Mutating a minibinder against a PilZ domain-containing protein

A methionine, with its flexible, sulfur-bearing side chain, shares a strand with a glutamine and a histidine in our target, a PilZ domain-containing protein from Streptosporangiaceae. None of these binders has been made or tested; structures and outcomes alike are computed.

Target sequence: MSHLPLPKSALYVCVDDDTGHRSRLEAITADTIVIAAPADAKKLVAAEVGSHLTVSWINEDGRVVLPVLLERITTGPAERWHLRPLGEPRQAGRRRHERGGGGEKMRISTLTAQPAVTFNSTLLDLSEKALRCWAPASDIAVGEELHVQVMLSTGVLSHIGKVTIVREAPDGIGQHIVVSFHSLPAPTVQIIRRYLFVWSSRQTRQTEHATAPDTAGADADPASQARQPERTAAPARL

Starting binder: LIIDGVRIRLLPLFTEFDGDEYLILSTLFRNDDGDTKEFVNVFELPPGVDESDVRVDVTITGIDADNLDTIEVEATLHI

A model of the two together, with the target as the first chain:
């Protein structure tokens, strides 16, 4: 059994390690993967029938990549790309769990402190293994158990985790803490996984608007901007 | 709040999402051995409701410090 995503799932199409163009899985046959035409397909490095491309998605073990051949493009009610796998799906890199997201309001409560401390925070980023958030200057220490609550676009994350990192916040006000999860229920893992897919899709769309002409609905124009800046979790910057 | 050796915490979060307002209520149970059990209730709120006007009635049954899986929680929102 291949670990392909379910139909209607988001996936990304790119050349090499360039910024992925969002698409949707439409169908899987014995040796063909059918997808929607990727966003901004005309900027996909002059992709044409016969091109070698890379498809990627996230599964429970991290980012998966699959090299494919673009065999055919059809124009029914909607344009569809027909891809042939050129090998086996492969787990990419050593990082098994993508980090992303941020901005959601959070509530954090101590479990063992007396008196109990509860404060509001903001999510800085999230993975299937941990979240990072702001905390006021306080007695929160590595090893402390915290209850964390956050409403994500894909559902509620509510869990008891352990503080594994405490760092002074870059602006000197408060701290950035990492709360590591222990034994997340499978439904919660799926909530996080879907959230990260949605967030990653927005980042790709933001990059497209920053690097491409603002021509939604316009036809192809060869004045494309093919280069992409760096992508994922940029740990340090002001 | 401690009942029959089980510590009980009610942890509300008022938040908005996609233009709608929500109350997320976590009811957390912990015994002296460090075992935990959590129930999560999500309530969509009418627009513009003040947090101070929101009340949730929580009914808890089956508290047992030796088996947290017997606990059941029912929560009802009142505006």
């Amino acid at each position: 059994m291949s670990h392909l995503p379910l139909p209607k799932s988001a996936l990304y199409v790119c050349v090499d390690d360039d910024t992925g163009h969002r698409s949707r899985l439409e169908a899987i046959t014995a040796d063909t993967i059918v997808i929607a035409a990727p966003a901004d397909a005309k900027k996909l490095v002059a992709a044409e029938v016969g091109s070698h491309l890379t498809v990627s998605w996230i599964n429970e073990d991290g980012r998966v990549v699959l090299p494919v051949l673009l065999e055919r493009i059809t124009t029914g009610p909607a344009e569809r790309w027909h891809l042939r796998p050129l090998g086996e799906p492969r787990q990419a890199g050593r990082r098994r769990h993508e980090r992303g997201g941020g901005g959601e309001k959070m509530r954090i409560s101590t479990l063992t402190a007396q008196p109990a401390v509860t404060f509001n925070s903001t999510l800085l980023d999230l993975s299937e293994k941990a979240l990072r958030c702001w905390a006021p200057a306080s007695d929160i220490a590595v090893g402390e158990e915290l209850h964390v609550q956050v409403m994500l676009s894909t559902g509620v994350l509510s869990h008891i985790g352990k503080v594994t990192i405490v760092r002074e916040a870059p602006d000197g006000i408060g701290q950035h803490i990492v709360v590591s999860f222990h034994s997340l229920p499978a439904p919660t893992v799926q909530i996080i996984r879907r959230y990260l897919f949605v967030w990653s899709s927005r980042q790709t769309r933001q990059t497209e608007h920053a690097t491409a002409p603002d021509t939604a609905g316009a036809d192809a124009d060869p004045a494309s901007q093919a280069r992409q800046p760096e992508r994922t979790a940029a740990p340090a910057r002001l | 709040l401690i009942i029959d050796g089980v510590r009980i915490r009610l942890l509300p979060l008022f938040t908005e999402f996609d233009g709608d307002e929500y109350l997320i209520l976590s009811t957390l149970f912990r015994n002296d051995d460090g075992d935990t059990k959590e129930f999560v209730n999500v309530f969509e709120l009418p627009p513009g409701v003040d947090e101070s006007d929101v009340r949730v009635d929580v009914t808890i049954t089956g508290i047992d410090a030796d088996n947290l899986d017997t606990i059941e929680v029912e929560a009802t929102l009142h505006i």

The binder has 79 residues, so higher numbers always belong to the target. Each mutant is built on, and compared with, the current lead. At first this is the starting binder, which has no reliably predicted placement on the target.

1. Q: Leu13 and Val40 lie on binder strands 2 and 4, with no assignable contacts. Were the binder to carry Leu13Ile/Val40Met, how would it fare? A: Likely worse than the current lead, which stays. The mutant also lacks a dependable pose, so contacts cannot explain the predicted loss.

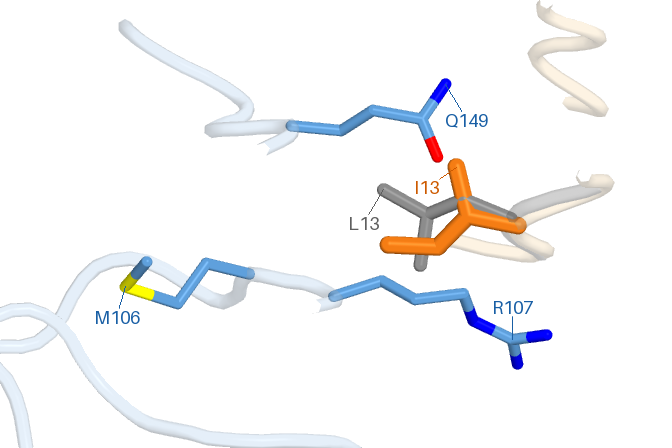
Leu13Ile near target Met106, Arg107 and Gln149, with the old side chain gray, the new one orange and target residues blue. These views use one predicted model apiece and draw its polar contacts as dashes; the description keeps to bonds found in a majority of the models.

2. Q: Tyr22 and Glu38, on strands 3 and 4, likewise have no known partners. Does binding get worse or better with Tyr22Trp/Glu38His? A: Worse, by prediction, and the pair is dropped. Neither design docks convincingly, leaving the cause unclear.

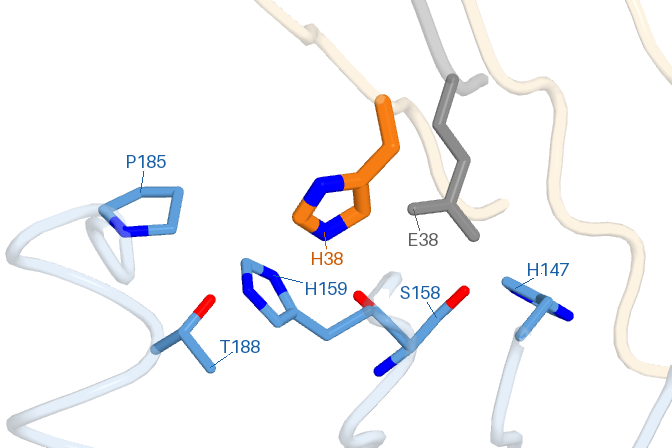
Glu38His near target His147, Ser158 and His159.

3. Q: Leu13 and the loop residue Asp33 have no defined contacts. Should Leu13Trp/Asp33Lys go into affinity maturation? A: Yes; predicted binding improves greatly, making this the current lead. In a now credible pose, Trp13 lies against target Lys105, Met106, Arg107, Gln149, Val150 and Met151, while Lys33 finds no lasting partner. The broad indole ring plausibly anchors the binder across both target strands, although neither mutation is tried alone.

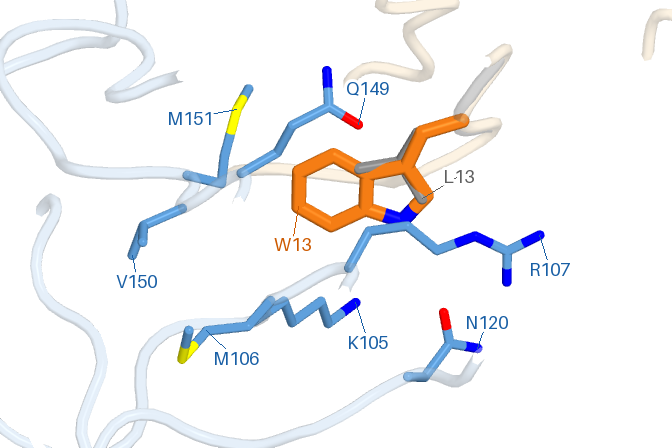
Leu13Trp with target Lys105 to Arg107 and Gln149 to Met151.

4. Q: Phe17, on strand 2, rests against target Met151 and Ser153; Asp69, in a loop, has no stable contact. How does binding come through Phe17Trp/Asp69Glu? A: It is predicted to weaken sharply, so the lead stays. The pose becomes uncertain. Tryptophan may be too large here, though Glu69 could contribute.

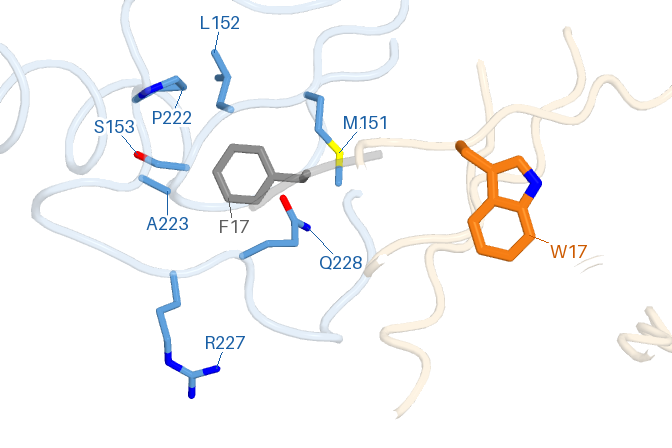
Phe17Trp near target Met151, Ser153 and Ala223.

5. Q: On strand 3, Tyr22 touches target Met151, and Ile24 touches Met151 and Val156. Does Tyr22Ser/Ile24Arg bind more tightly or more loosely? A: Far more loosely in the model, and it is discarded. No trustworthy placement remains. Removing a ring and adding a charge probably suits this nonpolar patch poorly.

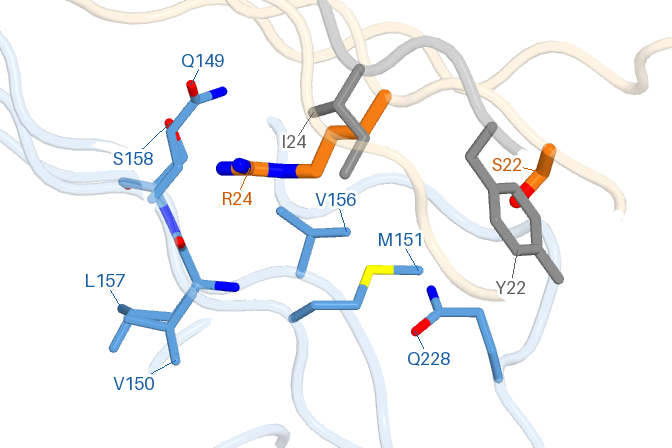
Tyr22Ser/Ile24Arg near target Met151 and Val156.

6. Q: Leu28, on strand 3, sits against target Leu111 and Ile160, while Asp69 has no partner. Does Leu28Pro/Asp69Glu improve binding? A: No, predicted binding is much worse, and the lead stays. The binder no longer docks reliably. Proline lacks a backbone NH and may disrupt the strand, but Glu69 again cannot be excluded.

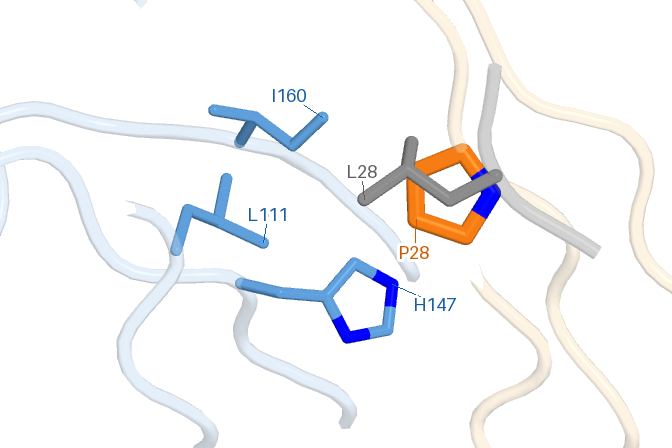
Leu28Pro near target Leu111, His147 and Ile160.

7. Q: Leu11, on strand 2, contacts target Ser109 and His147; Ile24 contacts Met151 and Val156. How would Leu11His/Ile24Val fare? A: It is predicted to bind better and becomes the current lead. His11 lies against His147 and hydrogen-bonds to it, while Val24 keeps only Val156. As the binder shifts, its Ser26 trades a hydrogen bond with His147 for one with Gln149, and Tyr22 leaves Met151. Arg9 settles against Leu111 and bonds to its backbone instead of Thr110's. Better polar pairing may explain the gain, which cannot be assigned to either mutation.

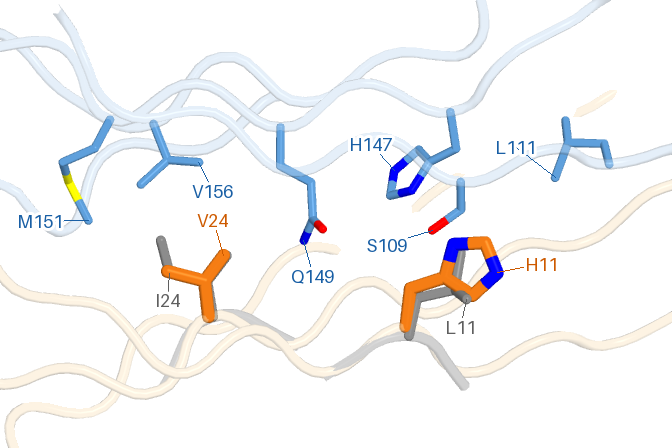
Leu11His/Ile24Val with target Ser109, His147, Met151 and Val156.

8. Q: Glu74, on strand 6, makes no persistent target contact. Is binding worse or better with Glu74Thr? A: Neither, by prediction, so it is not kept. Thr74 also has no partner, which probably explains the tie, although a shift returns Tyr22 to target Met151.

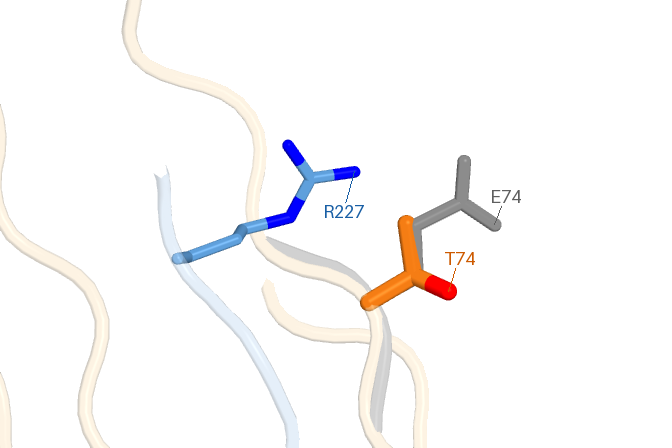
Glu74Thr with target Arg227.

9. Q: Leu25, on strand 3, has no regular target partner, and Ala75, on strand 6, grazes target Leu238. Should Leu25Tyr/Ala75Thr go forward? A: No; it is expected to undermine binding severely. The pose moves, and neither new residue holds onto the target. Contacts offer little explanation; the binder's own packing may be disturbed.

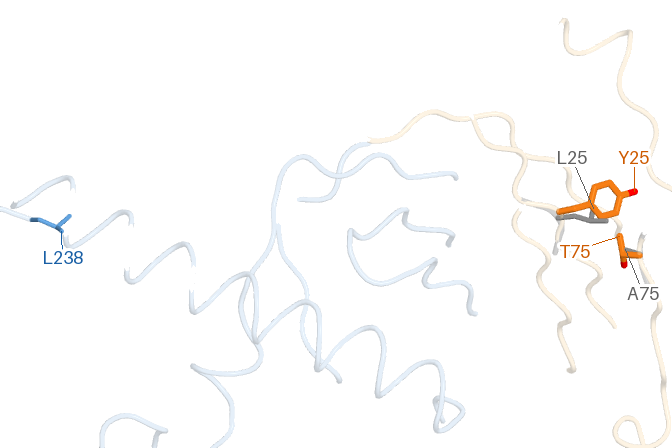
Leu25Tyr/Ala75Thr with target Leu238.

10. Q: On strand 4, Val40 brushes target Val156, Ser158 and Thr232, and Asn41 brushes Ala236. How does binding come through Val40Leu/Asn41Tyr? A: Modelled binding weakens greatly, and the pair is dropped. The placement becomes unreliable, perhaps because larger side chains crowd the interface.

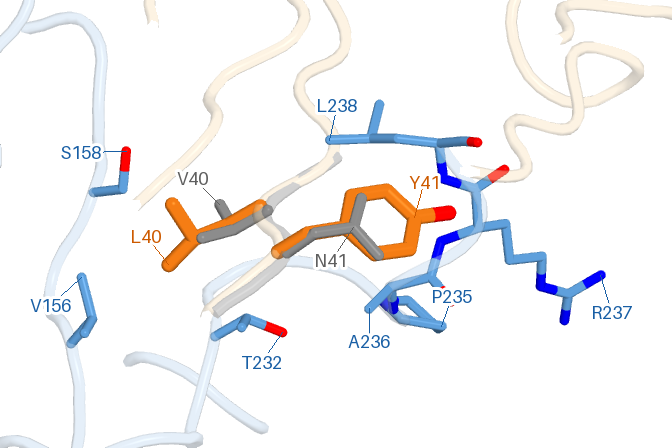
Val40Leu/Asn41Tyr near target Val156, Ser158, Thr232 and Ala236.

11. Q: Leu25 makes no lasting contact with the target. Does Leu25Phe bind more tightly or more loosely? A: Much more loosely, by prediction, so leucine stays. Phe25 gains no partner. The binder shifts, bringing Tyr22 to Met151, Val40 to Ser158 and Arg9 into a bond with the Thr110 backbone, but His11 loses its hydrogen bond to His147. Together with the tyrosine mutant, this suggests that a ring here distorts the binding sheet.

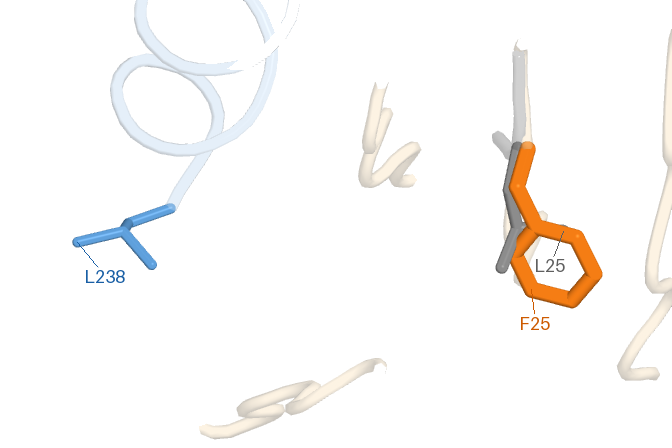
Leu25Phe with target Leu238.

12. Q: Arg9, on strand 2, leans on target Leu111 and hydrogen-bonds to its backbone. Does Arg9Trp improve binding? A: Yes, in the model, and this becomes the current lead. Trp9 keeps both interactions, while a shift brings His11 against Ser109 and Tyr22 against Met151. An indole probably suits the nonpolar leucine better than a charged side chain does.

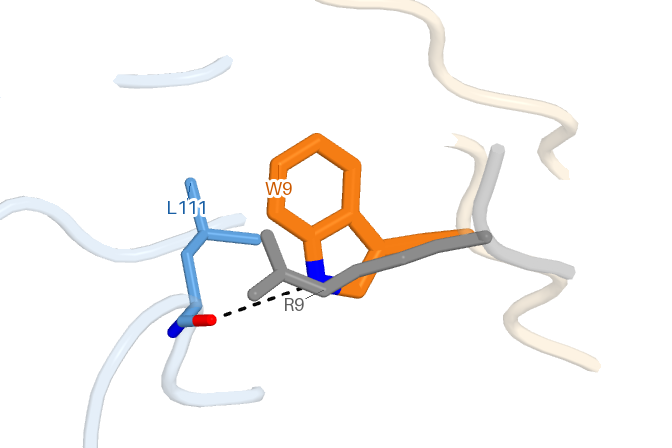
Arg9Trp beside target Leu111.

13. Q: Leu28 now touches target His147 and Ile160; Val56, on strand 5, has no stable target contact. How would Leu28Met/Val56Trp fare? A: Predicted binding is worse, and the lead stays. Met28 keeps the same partners and Trp56 finds none. In the altered pose, Val40 meets Val156, but His11 loses a backbone hydrogen bond to Gln149. That loss may be the cost, and either mutation could cause it.

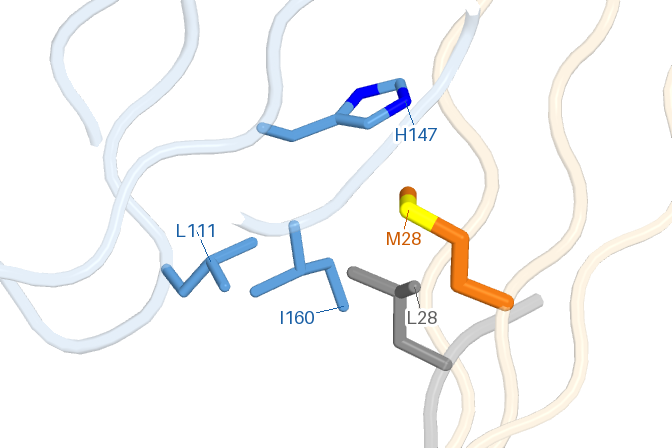
Leu28Met near target Leu111, His147 and Ile160.

14. Q: Glu38 hydrogen-bonds to target His147 and Ser158 and rests against the latter. Is binding worse or better with Glu38Asp? A: Neither is expected, so glutamate stays. The shorter Asp38 retains only the Ser158 bond, and a shift brings Val40 onto Val156. The bond from this position to His147 seems dispensable, or its loss is offset.

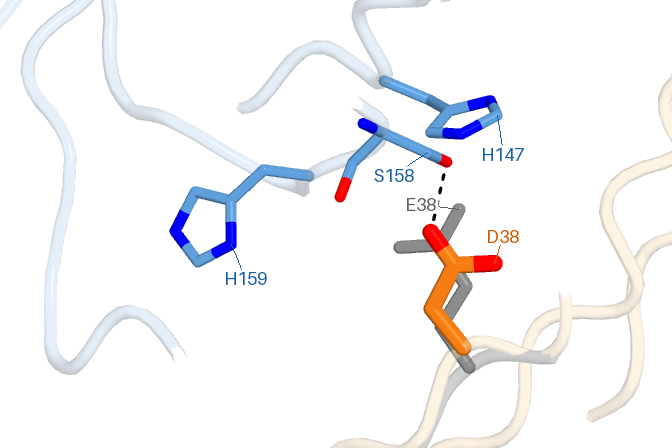
Glu38Asp near target His147, Ser158 and His159.

15. Q: Arg55, on strand 5, has no persistent target partner. Should Arg55Met go into affinity maturation? A: It is optional; predicted binding is about the same, and the lead stays. Met55 also makes no contact, the likely reason, though binder Phe39 moves against target Arg237.

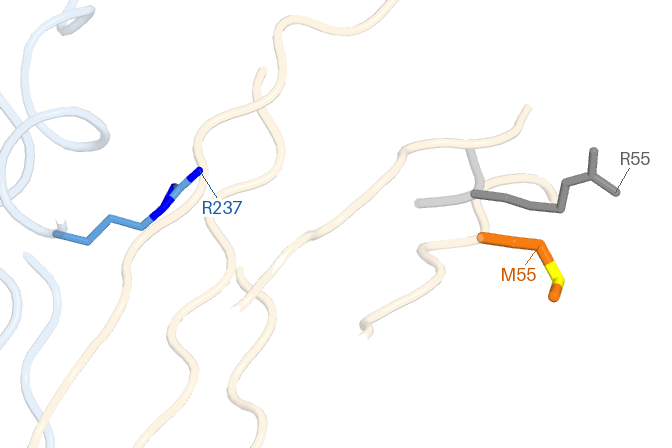
Arg55Met with target Arg237.

16. Q: Glu74 and Thr76, on strand 6, make no stable target contacts. How does binding come through Glu74Phe/Thr76Ser? A: Intact but unimproved, by prediction, so the pair is not kept. The pose moves, yet neither new residue engages the target, suggesting that both lie outside the working interface.

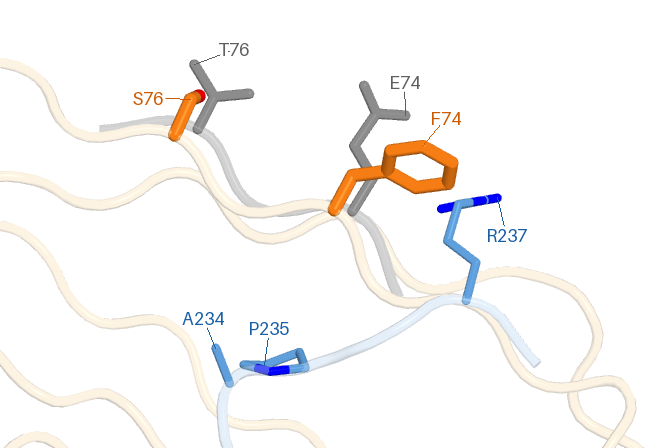
Glu74Phe/Thr76Ser with target Ala234, Pro235 and Arg237.

The best design carries Arg9Trp/Leu11His/Leu13Trp/Ile24Val/Asp33Lys. It has a confidently modelled interface and is predicted to bind far better than the starting binder.

Final binder: LIIDGVRIWLHPWFTEFDGDEYLVLSTLFRNDKGDTKEFVNVFELPPGVDESDVRVDVTITGIDADNLDTIEVEATLHI

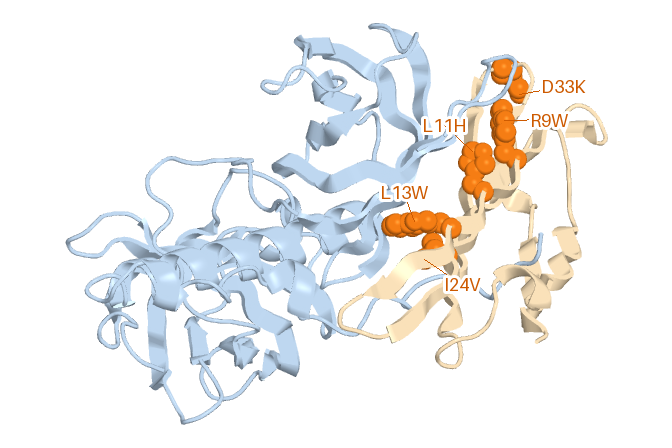
The final complex, with the target pale blue, the binder pale orange and side chains that differ from the start as orange spheres.

What does this target want? The predictions favor a sheet that combines aromatic contacts with hydrogen bonds. On binder strand 2, they favor tryptophan at 13, spanning the target strands around Met106 and Val150, tryptophan at 9 against Leu111, and histidine at 11 paired with His147. Phe17, Tyr22 and Val24 cover the nonpolar patch at target Met151 and Val156, while Leu28 meets His147 and Ile160.

Polar residues complete the modelled interface. Binder Ser26 bonds to Gln149 and Ser158, and either acidic residue at 38 reaches Ser158. Glu16 and Arg30 form salt bridges with target Lys105 and Glu145, respectively, although no mutant probes them.

The predictions disfavor an aromatic ring at 25, even without direct contact. Paired mutations also suggest avoiding tryptophan at 17, serine at 22 with arginine at 24, proline at 28, methionine at 28 with tryptophan at 56, and extra bulk at 40 and 41. The changes tried at 55, 74 and 76 make little predicted difference.